Reshaping a minibinder against a Nonomuraea DUF1794 protein

The surface covered by this binder was made mostly of loops, with a few strand and helix residues among them. It belonged to a DUF1794 domain-containing protein from Nonomuraea, and the sequence used may represent a single domain.

Target: MKNSGLNWITSLGGPLVALPESLVGTWQGAVGPDEDDDPPEEETDYGKVCELSGLAAVFEHAGHAALALTDDPSPATFLPDRSLLVQRLALAGDQEILSGIGSIAGTARWEPIAGLTVTEPLVLFDSVYPGAEAPDRLRLDLPQGRYEVRAAHHEPDAASALWVTLVGLYPGSPHAG

Starting binder, 69 residues: MSEEEIEKIREIREAEKEYYSAKRIYIYLKLRFKRRPPNSDDTEFAEDFLEILAKVIKNLYNEWQSLKQ

Computed backbone of the complex, before any changes:
Amino acid sequence: MKNSGLNWITSLGGPLVALPESLVGTWQGAVGPDEDDDPPEEETDYGKVCELSGLAAVFEHAGHAALALTDDPSPATFLPDRSLLVQRLALAGDQEILSGIGSIAGTARWEPIAGLTVTEPLVLFDSVYPGAEAPDRLRLDLPQGRYEVRAAHHEPDAASALWVTLVGLYPGSPHAG
Amino acid sequence: MSEEEIEKIREIREAEKEYYSAKRIYIYLKLRFKRRPPNSDDTEFAEDFLEILAKVIKNLYNEWQSLKQ
Repeated sequence: MKNSGLNWITSLGGPLVALPESLVGTWQGAVGPDEDDDPPEEETDYGKVCELSGLAAVFEHAGHAALALTDDPSPATFLPDRSLLVQRLALAGDQEILSGIGSIAGTARWEPIAGLTVTEPLVLFDSVYPGAEAPDRLRLDLPQGRYEVRAAHHEPDAASALWVTLVGLYPGSPHAG
Repeated sequence: MSEEEIEKIREIREAEKEYYSAKRIYIYLKLRFKRRPPNSDDTEFAEDFLEILAKVIKNLYNEWQSLKQ
């Protein structure tokens, strides 16, 4: 029962993906679009995203940019005030995340990932399912615009028990030429 | 926090990863076999394998939960 204000979603062991909301129904997961003609696993939407590596990846689906959380599978939530996706790799309460994440984000070694153009809200869900059948979804409240995606990883240490992967979506300047 | 506490966190995470790895295979197969013709030899083998996986998944889940106490 969530009574803490954060909504977490989990995958069954593969990447979570965030797609434009209008395209969620086009995601086939681990199957093909036709009941009689399933492609080999590596040619499915799921299989393709499983081949991506790193903490996060931007890829193309149905002609549009999409995001994959490519680190080890773990529950993920979105912090809209920070434009930040958080994967908790070890159990942590919502207040522990909210109170600790700022320090971690401020000192993290951020990796540049890619640019991401957002033209409609993104929806995060477990990539193994066809999008129409995914049991849980998380809508990412992002204004339209260009974003720079960066990611960071923090393991437990003497100062903090948090084990998280962070994926930040940093708005681009609207005046950049 | 102490090294013992950090190691416990890692142990719990490894148990969680083992559970989800088995469950990923289970769901993958279940999704693929749901779309195959019924009563084929491949479908019967898959159903037997899924029963074995379900038992493994139950044991992995219980181990993971017991470590979290």

All structures and binding changes came from a model that assessed predicted interfaces, and none was measured. Each design was made from the best one so far, called the incumbent, and compared with it. Substitutions were always in the binder.

1. The first design combined p.Arg24Lys and p.Ile27Ser in helix 1. The starting binder had no reliable placement, so the old residues had no assignable contacts. The pair gave a gain in predicted affinity and became the incumbent. Lys24 lay against target Gly13 and Gly14, its backbone hydrogen-bonded to that of target Leu12, which Ser27 also touched. Smaller side chains may have let the helix settle against this loop, but neither could be credited alone.

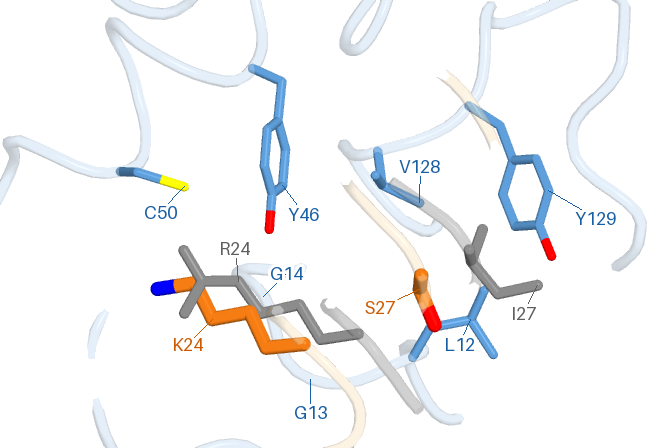
p.Arg24Lys and p.Ile27Ser near target Leu12, Gly13 and Gly14, with old side chains gray, new ones orange and target residues blue. Each close-up shows one of several predicted models, with close polar atoms joined by dashes; the description keeps to bonds found in a majority of the models.

2. Next, p.Arg35Thr replaced a helix 1 arginine that rested on target Val31 and hydrogen-bonded to the backbone of target Gly32 and Asp34. It produced much weaker predicted binding and was dropped. The model could no longer place the binder reliably; short, neutral threonine probably could not reach this acidic loop.

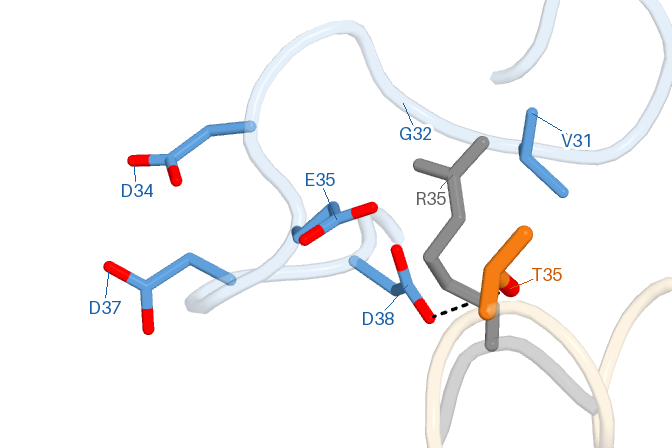
p.Arg35Thr near target Val31, Gly32 and Asp34.

3. One turn earlier, p.Arg32Lys changed a residue that formed a salt bridge with target Asp38 and hydrogen bonds to the backbone of target Ala30 and Pro39. It loosened modelled binding and was discarded. No dependable pose emerged. Since lysine kept the charge, arginine's branched guanidinium group, which can reach several partners at once, probably mattered.

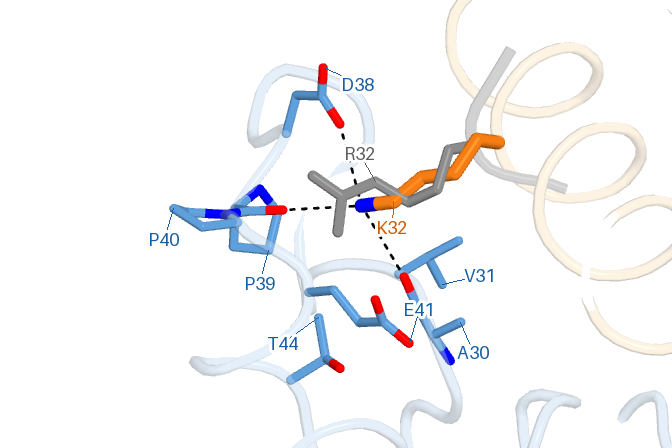
p.Arg32Lys near target Ala30, Asp38 and Pro39.

4. The substitution p.Arg13Lys fell in helix 1, where arginine hydrogen-bonded to the backbone of target Pro73 and Leu89 and leaned on target Leu89 and Trp163. Against the incumbent, predicted binding was weaker, so arginine stayed. Lysine retained the packing but traded the backbone bonds for one to target Ser74, apparently a poorer anchor.

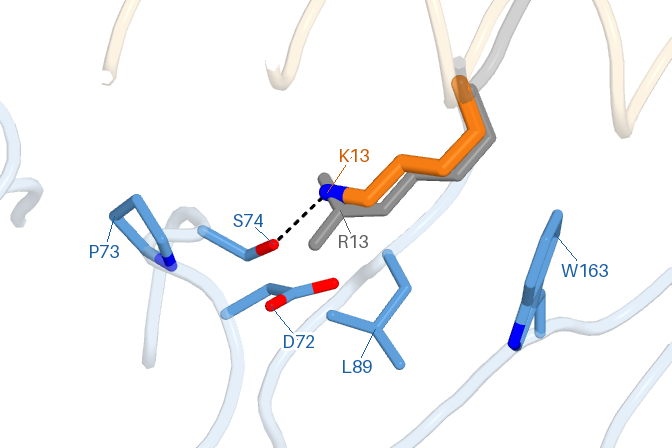
p.Arg13Lys near target Pro73, Ser74, Leu89 and Trp163.

5. At the same position, p.Arg13Gln put a neutral amide in place of that arginine. The result was a large loss of predicted affinity, and the design was rejected. Its placement became uncertain, suggesting that the length and charge shared by arginine and lysine both helped here.

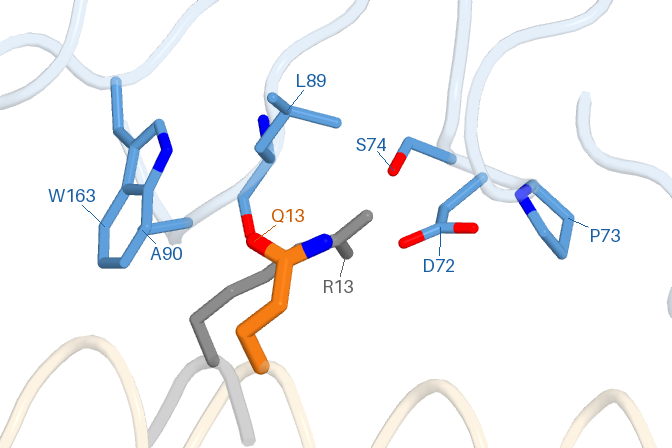
p.Arg13Gln near target Pro73, Leu89 and Trp163.

6. With p.Arg10Leu, helix 1 gave up an arginine that paired with target Glu155 and packed against target Trp163. This produced far weaker computed binding and was not kept. No reliable complex was found. Leucine might have suited the tryptophan, but it offered the glutamate no polar partner.

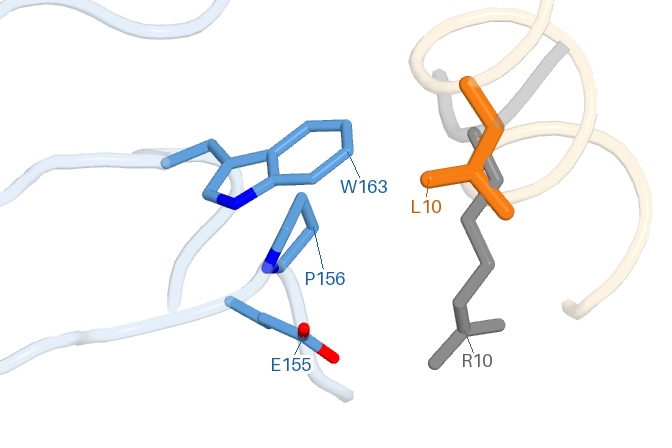
p.Arg10Leu near target Glu155 and Trp163.

7. The same arginine, bridging target Glu155 and Trp163, was then changed by p.Arg10Tyr. This tightened modelled binding, and the design became the incumbent. Tyrosine hydrogen-bonded to Glu155 and packed against both residues. A salt bridge was thus dispensable: a broad ring with a hydrogen-bond donor seemed to serve both neighbors.

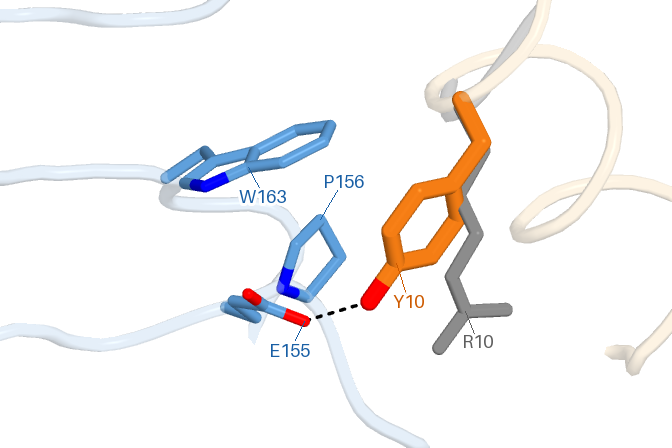
p.Arg10Tyr near target Glu155, Pro156 and Trp163.

8. The substitution p.Lys24Gln altered the lysine lying along target Leu12, Gly13 and Gly14. Its predicted binding was weaker than the incumbent's, so lysine remained. Glutamine kept the existing contacts and even added a hydrogen bond to target Tyr46, so the contacts did not explain the loss.

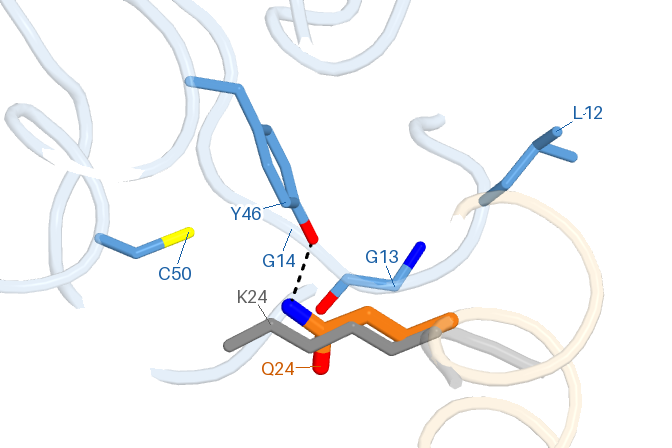
p.Lys24Gln near target Leu12, Gly13, Gly14 and Tyr46.

9. Two nonpolar helix 1 residues changed in p.Ile9Leu and p.Leu31Val. Binder Ile9 had touched target Pro156, Ala161 and Trp163, and binder Leu31 had touched target Val128 and Tyr129. Predicted affinity rose, and both were carried forward. The new residues kept these partners except Ala161, while binder Ile6 picked up target Pro156 and binder Arg13 lost its bond to target Leu89. A better fit of shapes was plausible, though the individual contributions were unresolved.

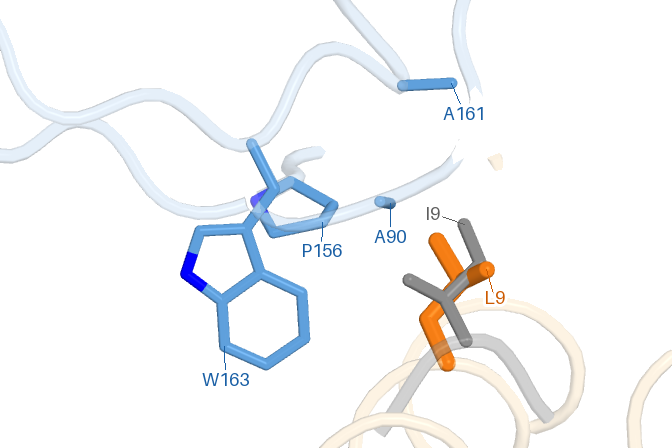
p.Ile9Leu near target Pro156, Ala161 and Trp163.

10. This design paired p.Leu9Glu, at the contact with target Pro156 and Trp163, with p.Arg35Thr, at the contact with the target loop from Val31 to Glu35. Together they produced much weaker predicted binding and were abandoned. The binder had no dependable placement. Glutamate probably suited the nonpolar patch poorly, but the threonine alone had been enough for such a loss in design 2.

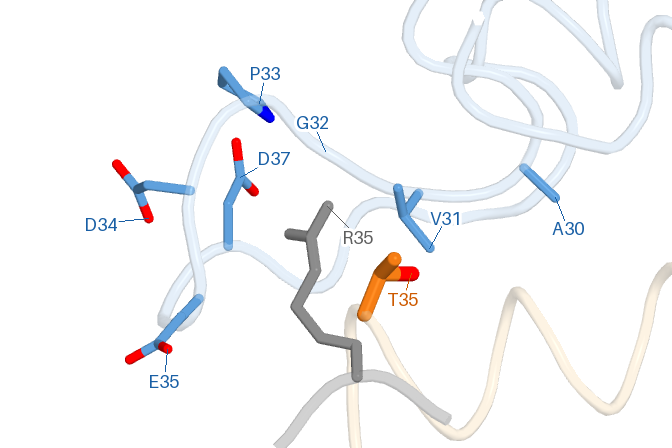
p.Arg35Thr, laid onto the earlier design's pose, near target Val31, Gly32, Asp34 and Glu35.

11. In helix 1, p.Lys23Leu replaced a lysine that rested against target Leu12. It strengthened modelled binding and gave a new incumbent. Leucine kept that contact, and binder Ser27 gained a hydrogen bond to the Leu12 backbone. A nonpolar partner probably suited Leu12 better and may have seated the helix more snugly.

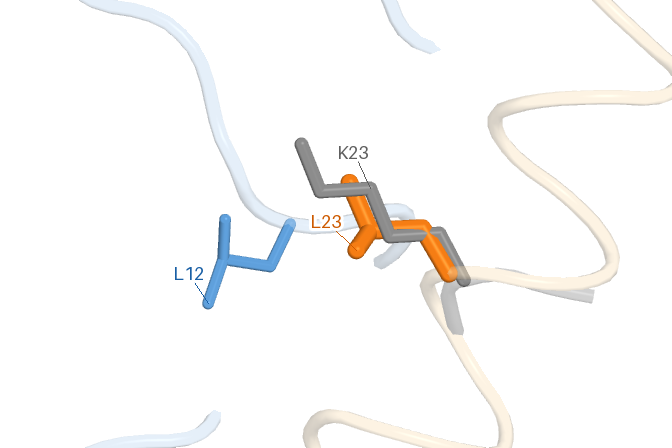
p.Lys23Leu beside target Leu12.

12. The substitutions p.Pro38Phe, in a loop, and p.Thr43Lys, in helix 2, changed residues with no consistent target contact. Predicted binding was about equivalent, and the incumbent stood. Neither new side chain engaged the target steadily, which probably explained the parity, although binder Leu9 and Ile12 lost touch with target Leu91.

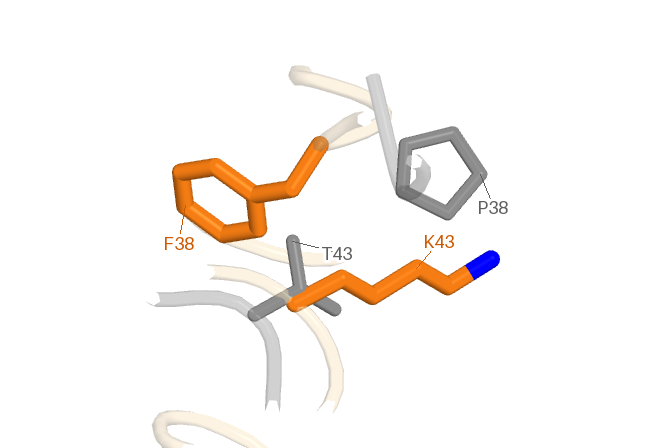
p.Pro38Phe and p.Thr43Lys, with no target residue close enough to draw.

13. Here p.Arg35Lys, at the arginine holding the target's Val31 to Glu35 loop, accompanied p.Ser40Glu, at a loop position without steady contacts. Predicted affinity was roughly unchanged, and neither was adopted. Binder Lys35 still touched target Val31 but lost the backbone bonds, forming instead a salt bridge to target Glu133, which binder Lys34 relinquished. Binder Arg36 took up a bond to the backbone of target Asp34, and Glu40 made no steady contact. The basic residues seemed able to cover for one another.

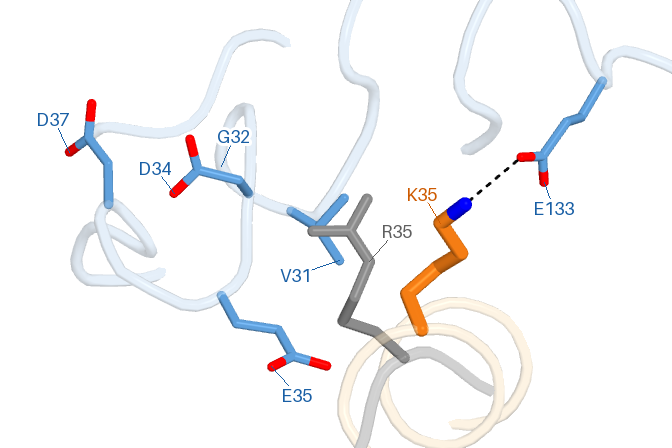
p.Arg35Lys near target Val31, Gly32, Asp34 and Glu133.

14. This design combined p.Met1Pro and p.Ser27Asn. The terminal methionine had touched target Ala161 and shared a backbone hydrogen bond with target Ala158, while the serine had packed against and bonded to target Leu12. The pair produced weaker computed binding and was dropped. Pro1 lay against target Asp157, Ala158, Ser160 and Ala161, and Asn27 against Leu12, but both hydrogen bonds vanished. Binder Leu9 also lost target Leu91 and Trp163. Either substitution could have contributed.

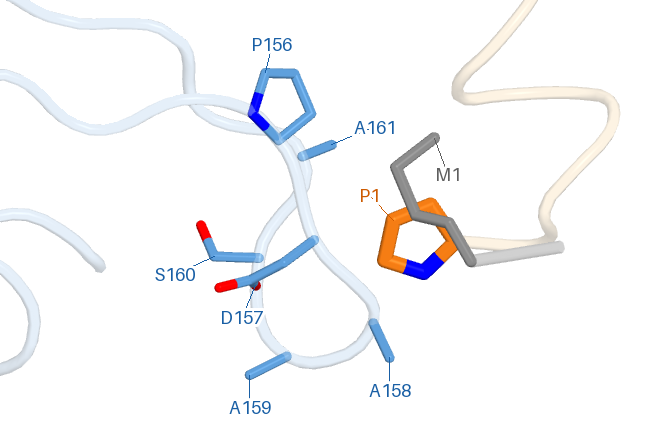
p.Met1Pro near target Asp157, Ala158, Ser160 and Ala161.

15. Then p.Ser27Asn alone changed the serine bonded to the backbone of target Leu12. It loosened predicted binding, so serine was retained. Asparagine kept both the bond and the packing, leaving the contacts uninformative. Its greater bulk may have been the problem, here and in design 14.

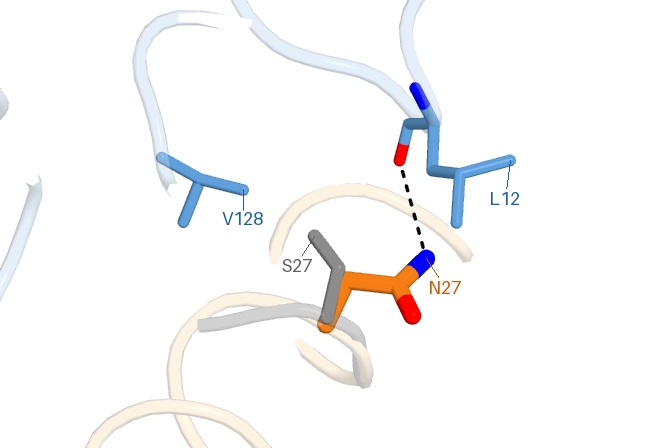
p.Ser27Asn near target Leu12 and Val128.

The best overall was design 11, carrying p.Ile9Leu, p.Arg10Tyr, p.Lys23Leu, p.Arg24Lys, p.Ile27Ser and p.Leu31Val. It had a confidently modelled interface and far better predicted binding than the start.

Final binder: MSEEEIEKLYEIREAEKEYYSALKIYSYLKVRFKRRPPNSDDTEFAEDFLEILAKVIKNLYNEWQSLKQ

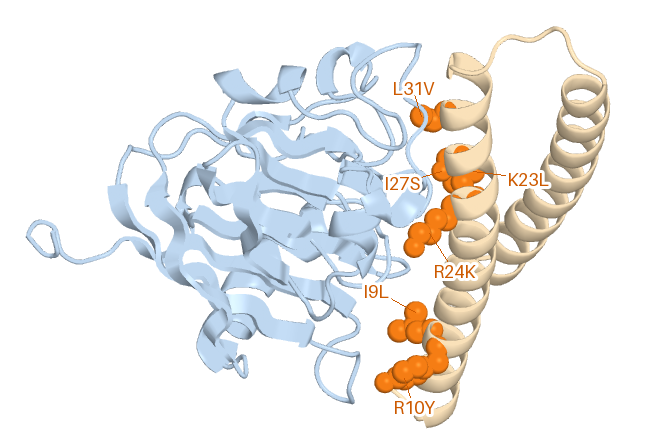
The final complex, with the target pale blue, the binder pale orange and side chains differing from the start as orange spheres.

The predictions favored an interface carried by binder helix 1. Around target Trp163, they favored nonpolar Leu9, Tyr10 with its hydrogen bond to target Glu155, and Arg13 reaching the backbone of target Pro73. Beside target Leu12, they favored nonpolar Leu23, Lys24 rather than glutamine, and a small Ser27. Binder Val31 covered target Val128 and Tyr129, though it was never tested alone. The target's acidic loop called for arginine at binder position 32 and a long, basic side chain at 35. The predictions argued against shortening those basic anchors to neutral residues, removing the polar partner of target Glu155, or enlarging binder position 27. The pair of changes away from the interface brought no predicted benefit.